Engineer: This site mixes greasy side chains with charges of both signs along an exposed strand and its loops. How does a small binder satisfy all of that at once? The target is a DUF1444 family protein from an unclassified Bradyrhizobium, and we start from a 64-residue minibinder.

Target: MVDMSQRDREFCNQALAYLKRALPKDESDPAKIELSLEDSPVLTDLNNGLMAAYLVDAADRYQYVQNGHLARADLTQAELHRLGVANLLALFEQRSLRIEAFGNCFAVLCGGDFEASALLIDTFWDEGLADLAPNGFIAAVPCRDILAFCDAANPSGLQELRQLIERARNADHPISSALYRRSAAAWELYLD

Starting binder: MTIEEIVDEHFEELLFFFVEIKNEKGYRLFREEVIERMEEEGGSSVEALKEAMKEIVRSEEELQ

Computed backbone of the complex, before any changes:
């Protein structure tokens, strides 16, 4: 007999943490009304207009880990997030993630689907990249394949981030037109 | 409403719950798979659309 809990656990174990904007609000959202919790994606609210989701690569598409998968796998959301971040970090290592300077900013480059999701890897910001922004990070994630950042005390860098956001306004997989500041091991909306 | 009309009206809002699309070819492929499944099962409602998406995703999980 196939253990359904083992199958769902194997599915969840492959998850990659993925940065996402909050779902569009609709006053008469019929999908929200008609979808059970079980069939809804697992989402971690970052309390800044962004969320983390969890994707399994199924070749032609990414599949969301749903609350039903998590429950049958006997995993908590915190455990899924830890797995998702660990798997994302391993993916970045496998693909040789690069940090490249451009103008007064830096960009994350790693294959095109998960650059913005690097925002979720706390050790990047609190340890590995800290020397690049001695006055703290300001970051932009206009779409899934763009994460750019600069030092908070660099007004030319901030202007360049805003220009990048504008140039990316028609991206296929948009996330946010906002800037974010790294503070107290979290990302906050930057309202200069 | 026809299957095409249901899909035209509701497909994109329901994608957010099941899959993240890799590219335009992947979008078209999934949309065609969903329509084909709905035609096989004879349903043309939002619930039929949701069930078709769910069945395709679950079938992929079982094969992988």
């Amino acid at each position: 007999m196939v253990d359904m809990s083992q199958r769902d656990r194997e599915f969840c174990n492959q998850a990659l943490a993925y940065l996402k904007r909050a779902l569009p609000k609709d006053e008469s959202d019929p999908a929200k009304i008609e979808l059970s919790l079980e069939d809804s994606p697992v989402l971690t609210d970052l309390n800044n207009g962004l969320m983390a989701a969890y994707l399994v690569d199924a070749a032609d598409r990414y599949q969301y880990v749903q609350n039903g998968h998590l429950a049958r796998a006997d995993l908590t959301q915190a455990e899924l997030h830890r797995l998702g971040v660990a798997n994302l970090l391993a993916l970045f290592e496998q693909r040789s993630l690069r940090i490249e300077a451009f103008g007064n900013c830096f960009a994350v480059l790693c294959g095109g689907d998960f650059e913005a999701s690097a925002l979720l890897i706390d050790t990047f910001w609190d340890e590995g990249l800290a020397d690049l922004a001695p006055n703290g990070f300001i970051a932009a994630v206009p779409c899934r394949d763009i994460l750019a950042f600069c030092d908070a005390a660099n007004p030319s860098g901030l202007q360049e981030l805003r220009q990048l956001i504008e140039r990316a306004r028609n991206a296929d997989h948009p996330i946010s037109s906002a800037l974010y500041r790294r503070s107290a091991a979290a990302w906050e909306l930057y309202l200069d | 409403m026809t299957i095409e009309e249901i899909v035209d009206e509701h497909f994109e809002e329901l994608l957010f719950f099941f899959v993240e699309i890799k590219n335009e070819k992947g979008y078209r492929l999934f949309r065609e798979e969903v329509i084909e499944r709905m035609e096989e099962e004879g349903g043309s409602s939002v619930e039929a659309l949701k069930e078709a998406m769910k069945e395709i995703v679950r079938s992929e999980e079982e094969l992988q």

Analyst: Every structure and binding outcome here is computed, not measured. Each mutant is compared with the baseline, the best design so far.

Engineer: Take F17I+F18T, in the binder's first helix. Phe17 rests on target Leu35 and Pro41, and Phe18 pairs backbones with target Tyr64. What is the predicted effect on binding?

Analyst: None. Ile17 keeps that packing. Thr18 loses the backbone bond, but binder Phe16 gains one to target Tyr64, which may compensate. The baseline stays.

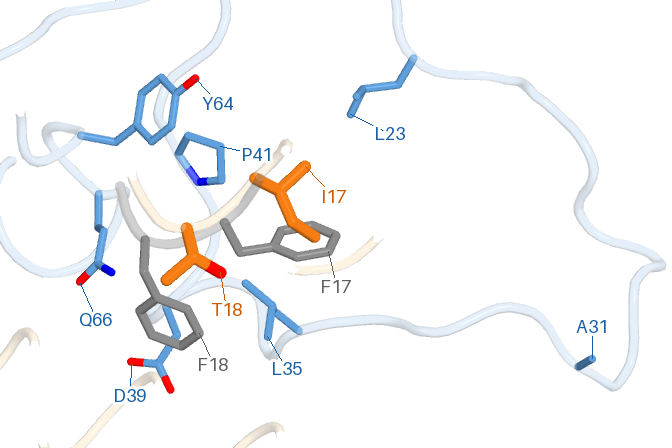
F17I+F18T near target Leu35, Pro41 and Tyr64, with old side chains gray, new ones orange and target residues blue. Each close-up shows one of several predicted models, with close polar atoms joined by dashes; a bond that most other predictions lack is treated as absent in the text.

Engineer: Next is M53F+E60Q, in the third helix. Met53 has no steady contact, while Glu60 salt-bridges target Arg61 and hydrogen-bonds to target Gln63. Stronger or weaker?

Analyst: Predicted stronger, so this becomes the baseline. Gln60 gives up the salt bridge and lies against target Ala58 and Gln63. Phe53 makes no steady contact either, so any benefit from it would be indirect. Neither change can be credited separately.

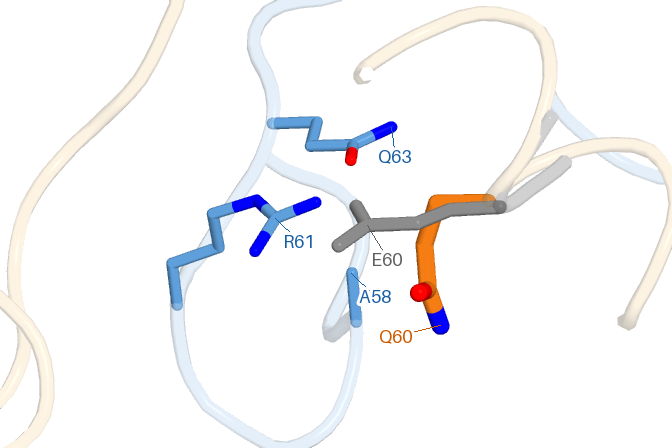
E60Q with target Ala58, Arg61 and Gln63.

Engineer: Would I21P+L29I hurt? Ile21, in the binder's strand, bonds through its backbone to target Arg144, and Leu29, in the second helix, grazes target Asp60.

Analyst: No, the prediction shows no real effect, and the baseline stands. Pro21 keeps the bond, presumably because proline still offers a carbonyl. Ile29 remains peripheral.

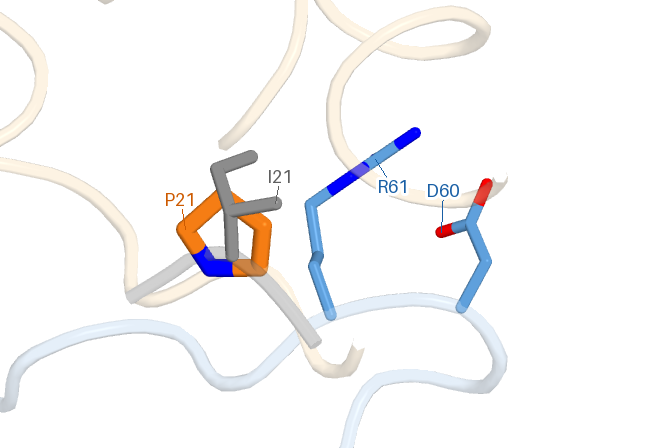
I21P, with target Asp60 and Arg61 drawn.

Engineer: If L15I+K22L+E61L+Q64R were made, would binding suffer? Leu15 brushes target Tyr64. Lys22, in the loop after the strand, salt-bridges target Asp57 and lies along target Ala59 to Tyr62. Glu61 touches target Phe11 and His69, and Gln64 bonds to target Asp57's backbone.

Analyst: Yes, predicted binding suffers badly. The binder shifts, and its Phe18 loses the backbone pairing. Leu22 retains only target Arg61, Leu61 moves toward target Gln66 and Arg72, and Ile15 and Arg64 touch little. Losing lysine's polar contacts is a plausible cause, but the changes are confounded.

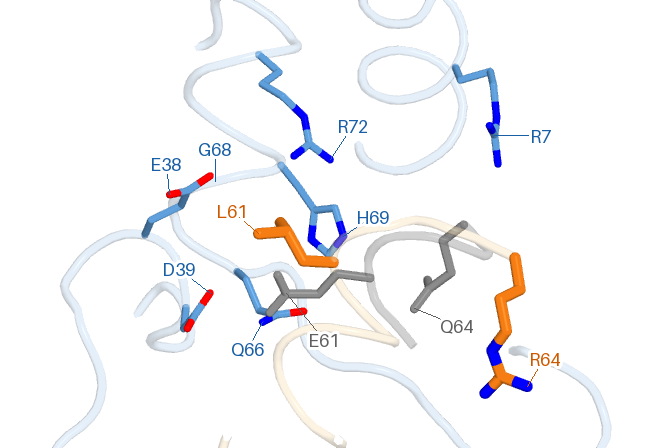
E61L+Q64R near target Arg7, Gln66, His69 and Arg72, with the old binder laid onto the new pose.

Engineer: Does E13W+I21Y+F30Y+E33Y cost us anything? Glu13 holds target Ile33 by packing and a hydrogen bond, Ile21 has its backbone bond, and Phe30 and Glu33 engage target Arg61.

Analyst: Yes, a large predicted loss. The pose moves, Trp13 lands on target Pro24 and Asp29, and Tyr33 loses the salt bridge. Tyr21 and Tyr30 add contacts, but the first helix gives up packing on target Leu23, Ile33 and Leu35. The added bulk may unseat it.

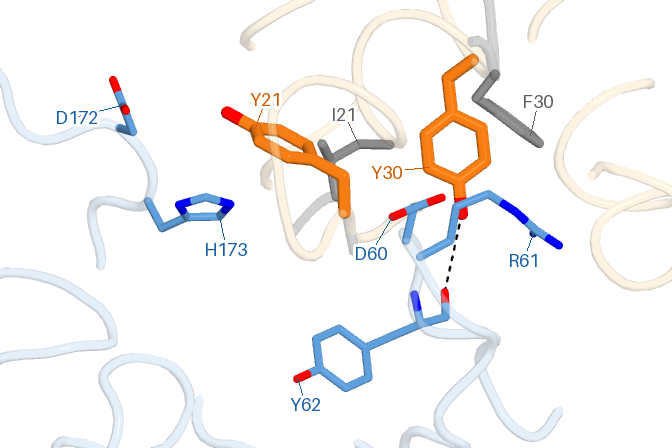
I21Y+F30Y with target Arg61, Tyr62 and His173.

Engineer: Is H10Y+I21P a downgrade? His10 leans on target Ile33, and Ile21 again offers only its backbone.

Analyst: No, a lateral move in the prediction, so it is not kept. Tyr10 covers the same isoleucine, suggesting either ring will do, and Pro21 preserves the bond to target Arg144.

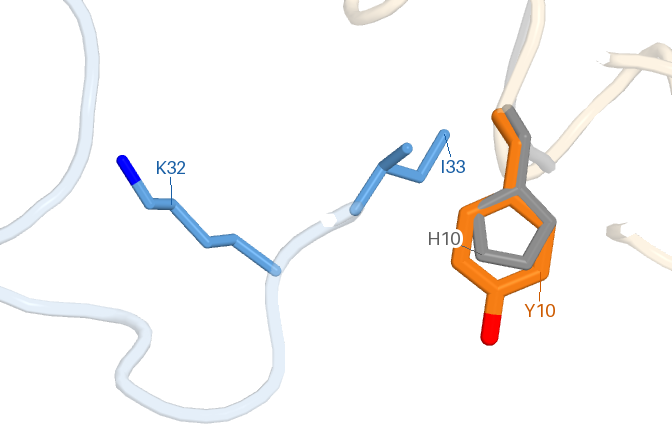
H10Y beside target Lys32 and Ile33.

Engineer: Now E13D+K22F, which alters the contact with target Ile33 and the lysine paired with target Asp57. A verdict on the predicted consequence?

Analyst: Decline. The shorter Asp13 hardly reaches target Ile33. Phe22 turns toward target Tyr18, Phe114 and Arg144, and binder Glu20 loses its salt bridge to that arginine. New aromatic packing apparently cannot repay the lost polar contacts, though Asp13 may share the blame.

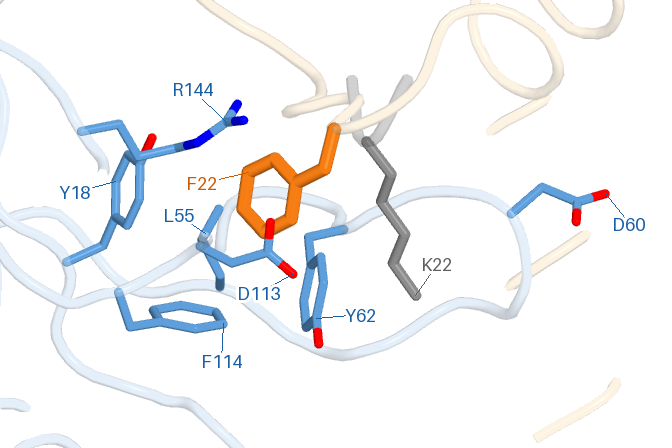
K22F among target Tyr18, Tyr62, Phe114 and Arg144.

Engineer: Consider F16P+I21P+I56V+V57N. Phe16 sits on target Lys20 and Leu23, and Ile21 bonds to target Arg144. In the third helix, Ile56 skims target Arg61 and Val57 meets target Gln63. Stronger or weaker?

Analyst: Stronger, by prediction, and it is the new baseline. Pro16 makes little contact, and the other three keep their partners. Binder Lys22 gains a backbone pairing with target Asp60, and binder Leu29 settles against that residue. The prolines might favor this geometry, but no change is isolated, and Pro21 brought no gain in earlier pairs.

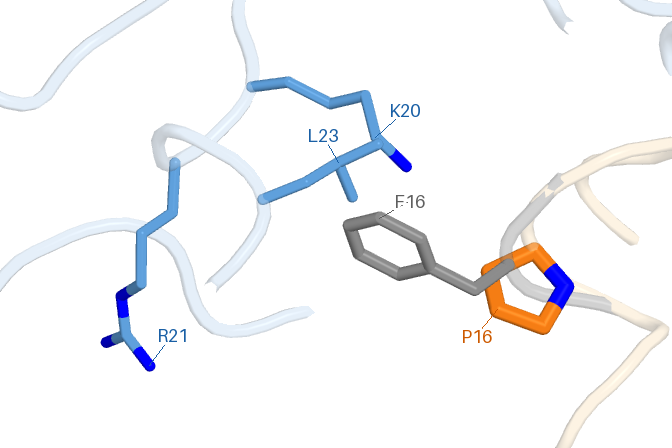
F16P near target Lys20, Arg21 and Leu23.

Engineer: Would L29I+N57D hurt? Leu29 now contacts target Asp60, and Asn57 contacts target Gln63.

Analyst: No, likely no real effect on predicted binding. Both replacements are close in size to the originals and keep their partners, which may be why. We keep the baseline.

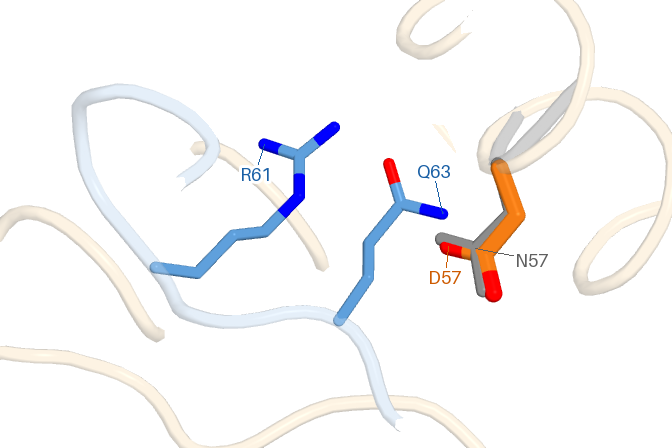
N57D with target Arg61 and Gln63.

Engineer: With F18A+V19M, would binding suffer? Phe18 now touches target Leu35 besides pairing with target Tyr64, and Val19 lies against target Arg61 and Gln63.

Analyst: Yes, it is predicted to suffer. Ala18 keeps the backbone bond but loses the leucine, and Met19 loses the glutamine. Thinner packing could explain it, and methionine favors a strand less than valine does. Thr18 was tolerated in an earlier pair, so the ring itself may be dispensable.

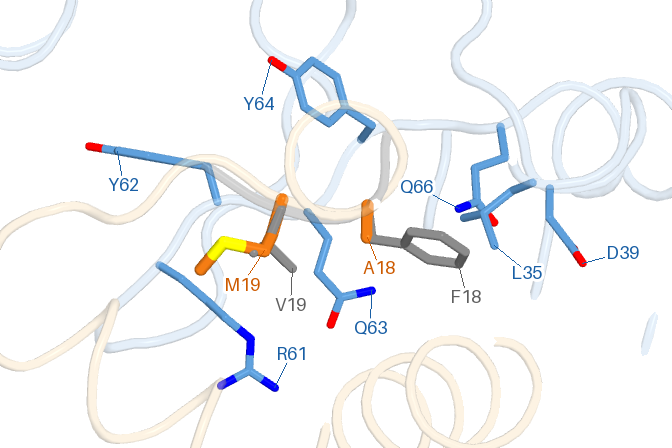
F18A+V19M with target Leu35, Arg61, Gln63 and Tyr64.

Engineer: Does K50L+N57D cost anything? Lys50, in the third helix, bonds to target Glu34's backbone and rests on target Leu35. Asn57 meets target Gln63.

Analyst: No cost; predicted binding holds, and so does the baseline. Leu50 keeps the packing without the hydrogen bond, so lysine's carbon chain may be the useful part. Asp57 stays on the glutamine.

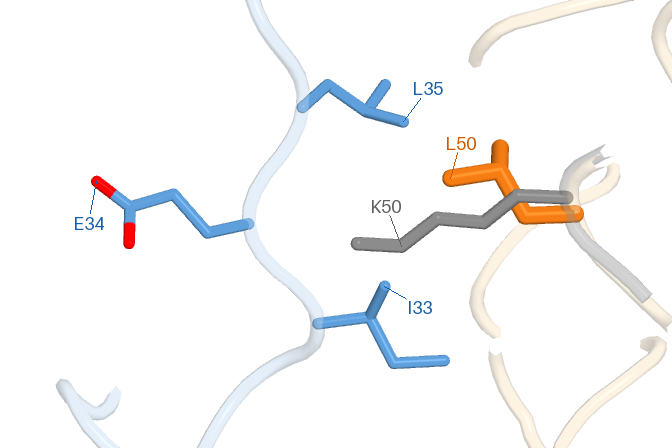
K50L beside target Ile33, Glu34 and Leu35.

Engineer: Is V19I+K22E+F30S+E61D a downgrade? Val19 and Phe30 lean on target Arg61, Lys22 pairs with target Asp57, and Glu61 bonds to target Gln63 and His69.

Analyst: Yes, a severe predicted downgrade. No reliable bound arrangement emerges, so there are no new contacts to read. Glu22 would put negative charge beside target Asp57 and Asp60, a likely repulsion, while Ser30 would remove a ring from the arginine.

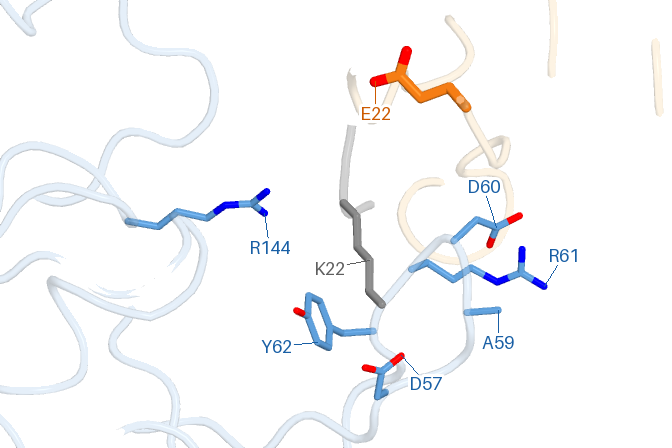
K22E laid onto the earlier design's pose, near target Asp57, Asp60 and Arg144.

Engineer: Take E20D+K22D+E33D+E61M. Glu20, in the strand, bonds to target Tyr18, Tyr64 and His173 and salt-bridges target Arg144. Lys22 and Glu33 pair with target Asp57 and Arg61 respectively, and Glu61 reaches target His69. A verdict on the prediction?

Analyst: Decline, and a steep one, with no trustworthy placement of the binder. Asp20 may be too short to reach glutamate's partners, and Asp22 again brings acid to an acidic loop. Any of the changes could contribute.

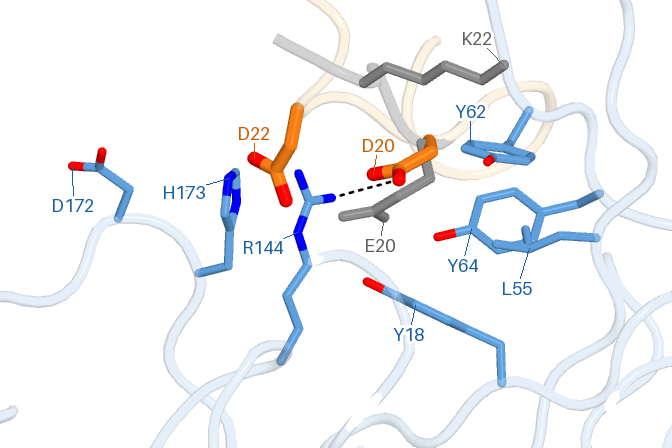
E20D+K22D with target Tyr18, Tyr64, Arg144 and His173.

Engineer: What about F17L+E20K+K22E+Q64L? Phe17 covers target Leu35 and Pro41, Glu20 and Lys22 make their salt bridges, and Gln64 touches target Asp57 and Ala58. Stronger or weaker?

Analyst: Predicted far weaker, and the binding mode is again uncertain. Swapping the charges preserves their sum, but would set Lys20 against target Arg144 and Glu22 against target Asp57. That suggests charge placement matters, although the leucines are not tested separately.

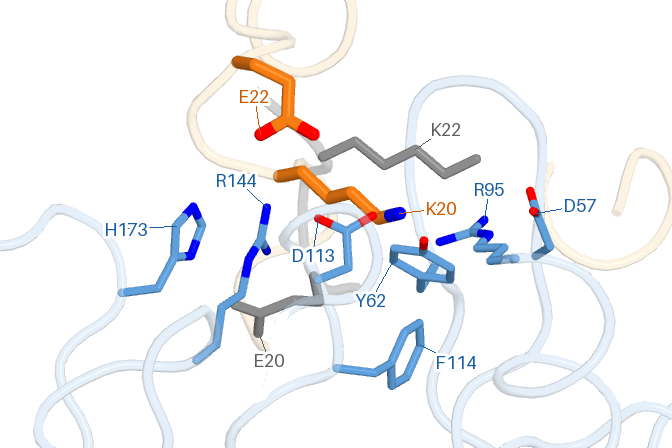
E20K+K22E laid onto the earlier design's pose, near target Asp57, Arg144 and His173.

Engineer: Would E13Q+K50I hurt? Glu13 bonds to target Ile33's backbone, and Lys50 contacts target Glu34 and Leu35.

Analyst: No, predicted binding is about level, and the baseline stays. Gln13 keeps the hydrogen bond and adds contact with target Lys32, while Ile50 stays on the leucine. Neither original charge seems necessary.

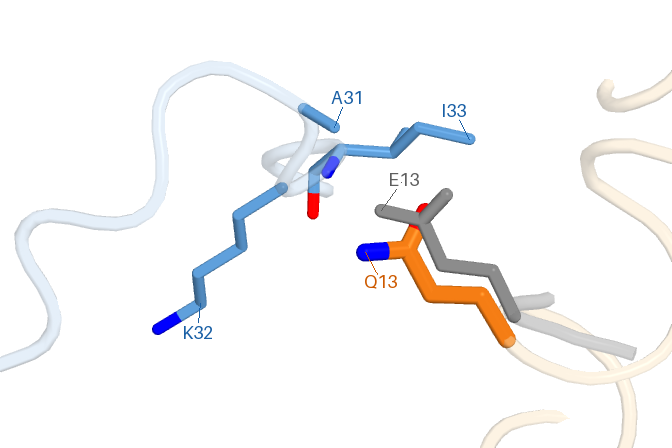
E13Q with target Ala31, Lys32 and Ile33.

Engineer: If E9L+E13M were made, would binding suffer? Glu9 has no lasting target contact, and Glu13 holds target Ile33.

Analyst: No, it is expected to hold steady. Leu9 stays clear of the target, and Met13 lies on target Asp29 and Ile33 without the hydrogen bond. A long, flexible side chain seems sufficient there.

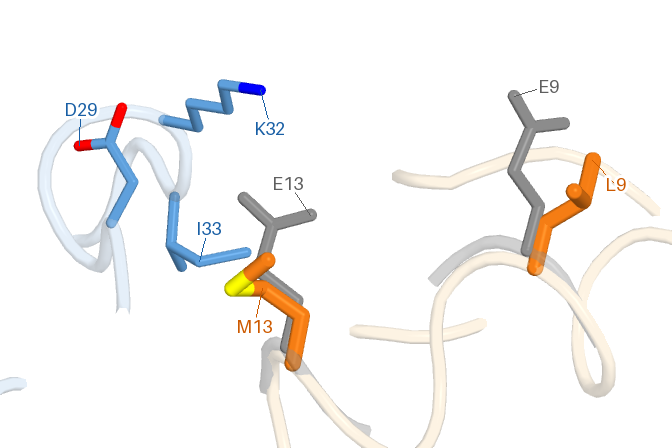
E9L+E13M, with target Asp29, Lys32 and Ile33 drawn.

Engineer: Which design comes out best?

Analyst: The baseline carrying F16P+I21P+M53F+I56V+V57N+E60Q. It has a confidently modelled interface and is predicted to bind better than the start.

Final binder: MTIEEIVDEHFEELLPFFVEPKNEKGYRLFREEVIERMEEEGGSSVEALKEAFKEVNRSQEELQ

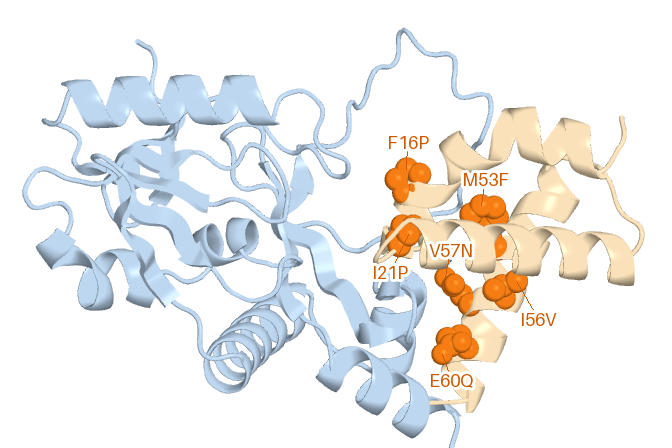
The final complex, with the target pale blue, the binder pale orange and side chains that differ from the start as orange spheres.

Engineer: So what does this target want?

Analyst: The predictions favor a binder that pairs its backbone with target Asp60, Tyr62 and Tyr64 and matches the nearby charges. That means Glu20 reaching target Arg144 and the tyrosines, and Lys22 facing target Asp57. Every mutant replacing Lys22 fares worse, though always with other changes.

Around that center, they favor hydrophobic packing from binder positions 17, 18 and 50 on target Leu35, with Val19, Phe30 and Glu33 kept against target Arg61 and Glu61 against target His69. Binder position 10 takes histidine or tyrosine, 13 takes glutamate, glutamine or methionine, 21 tolerates proline, and 57 accepts asparagine or aspartate. They argue against acid at 22, shortening or reversing Glu20, combining a tiny residue at 18 with methionine at 19, and adding several bulky aromatics at once.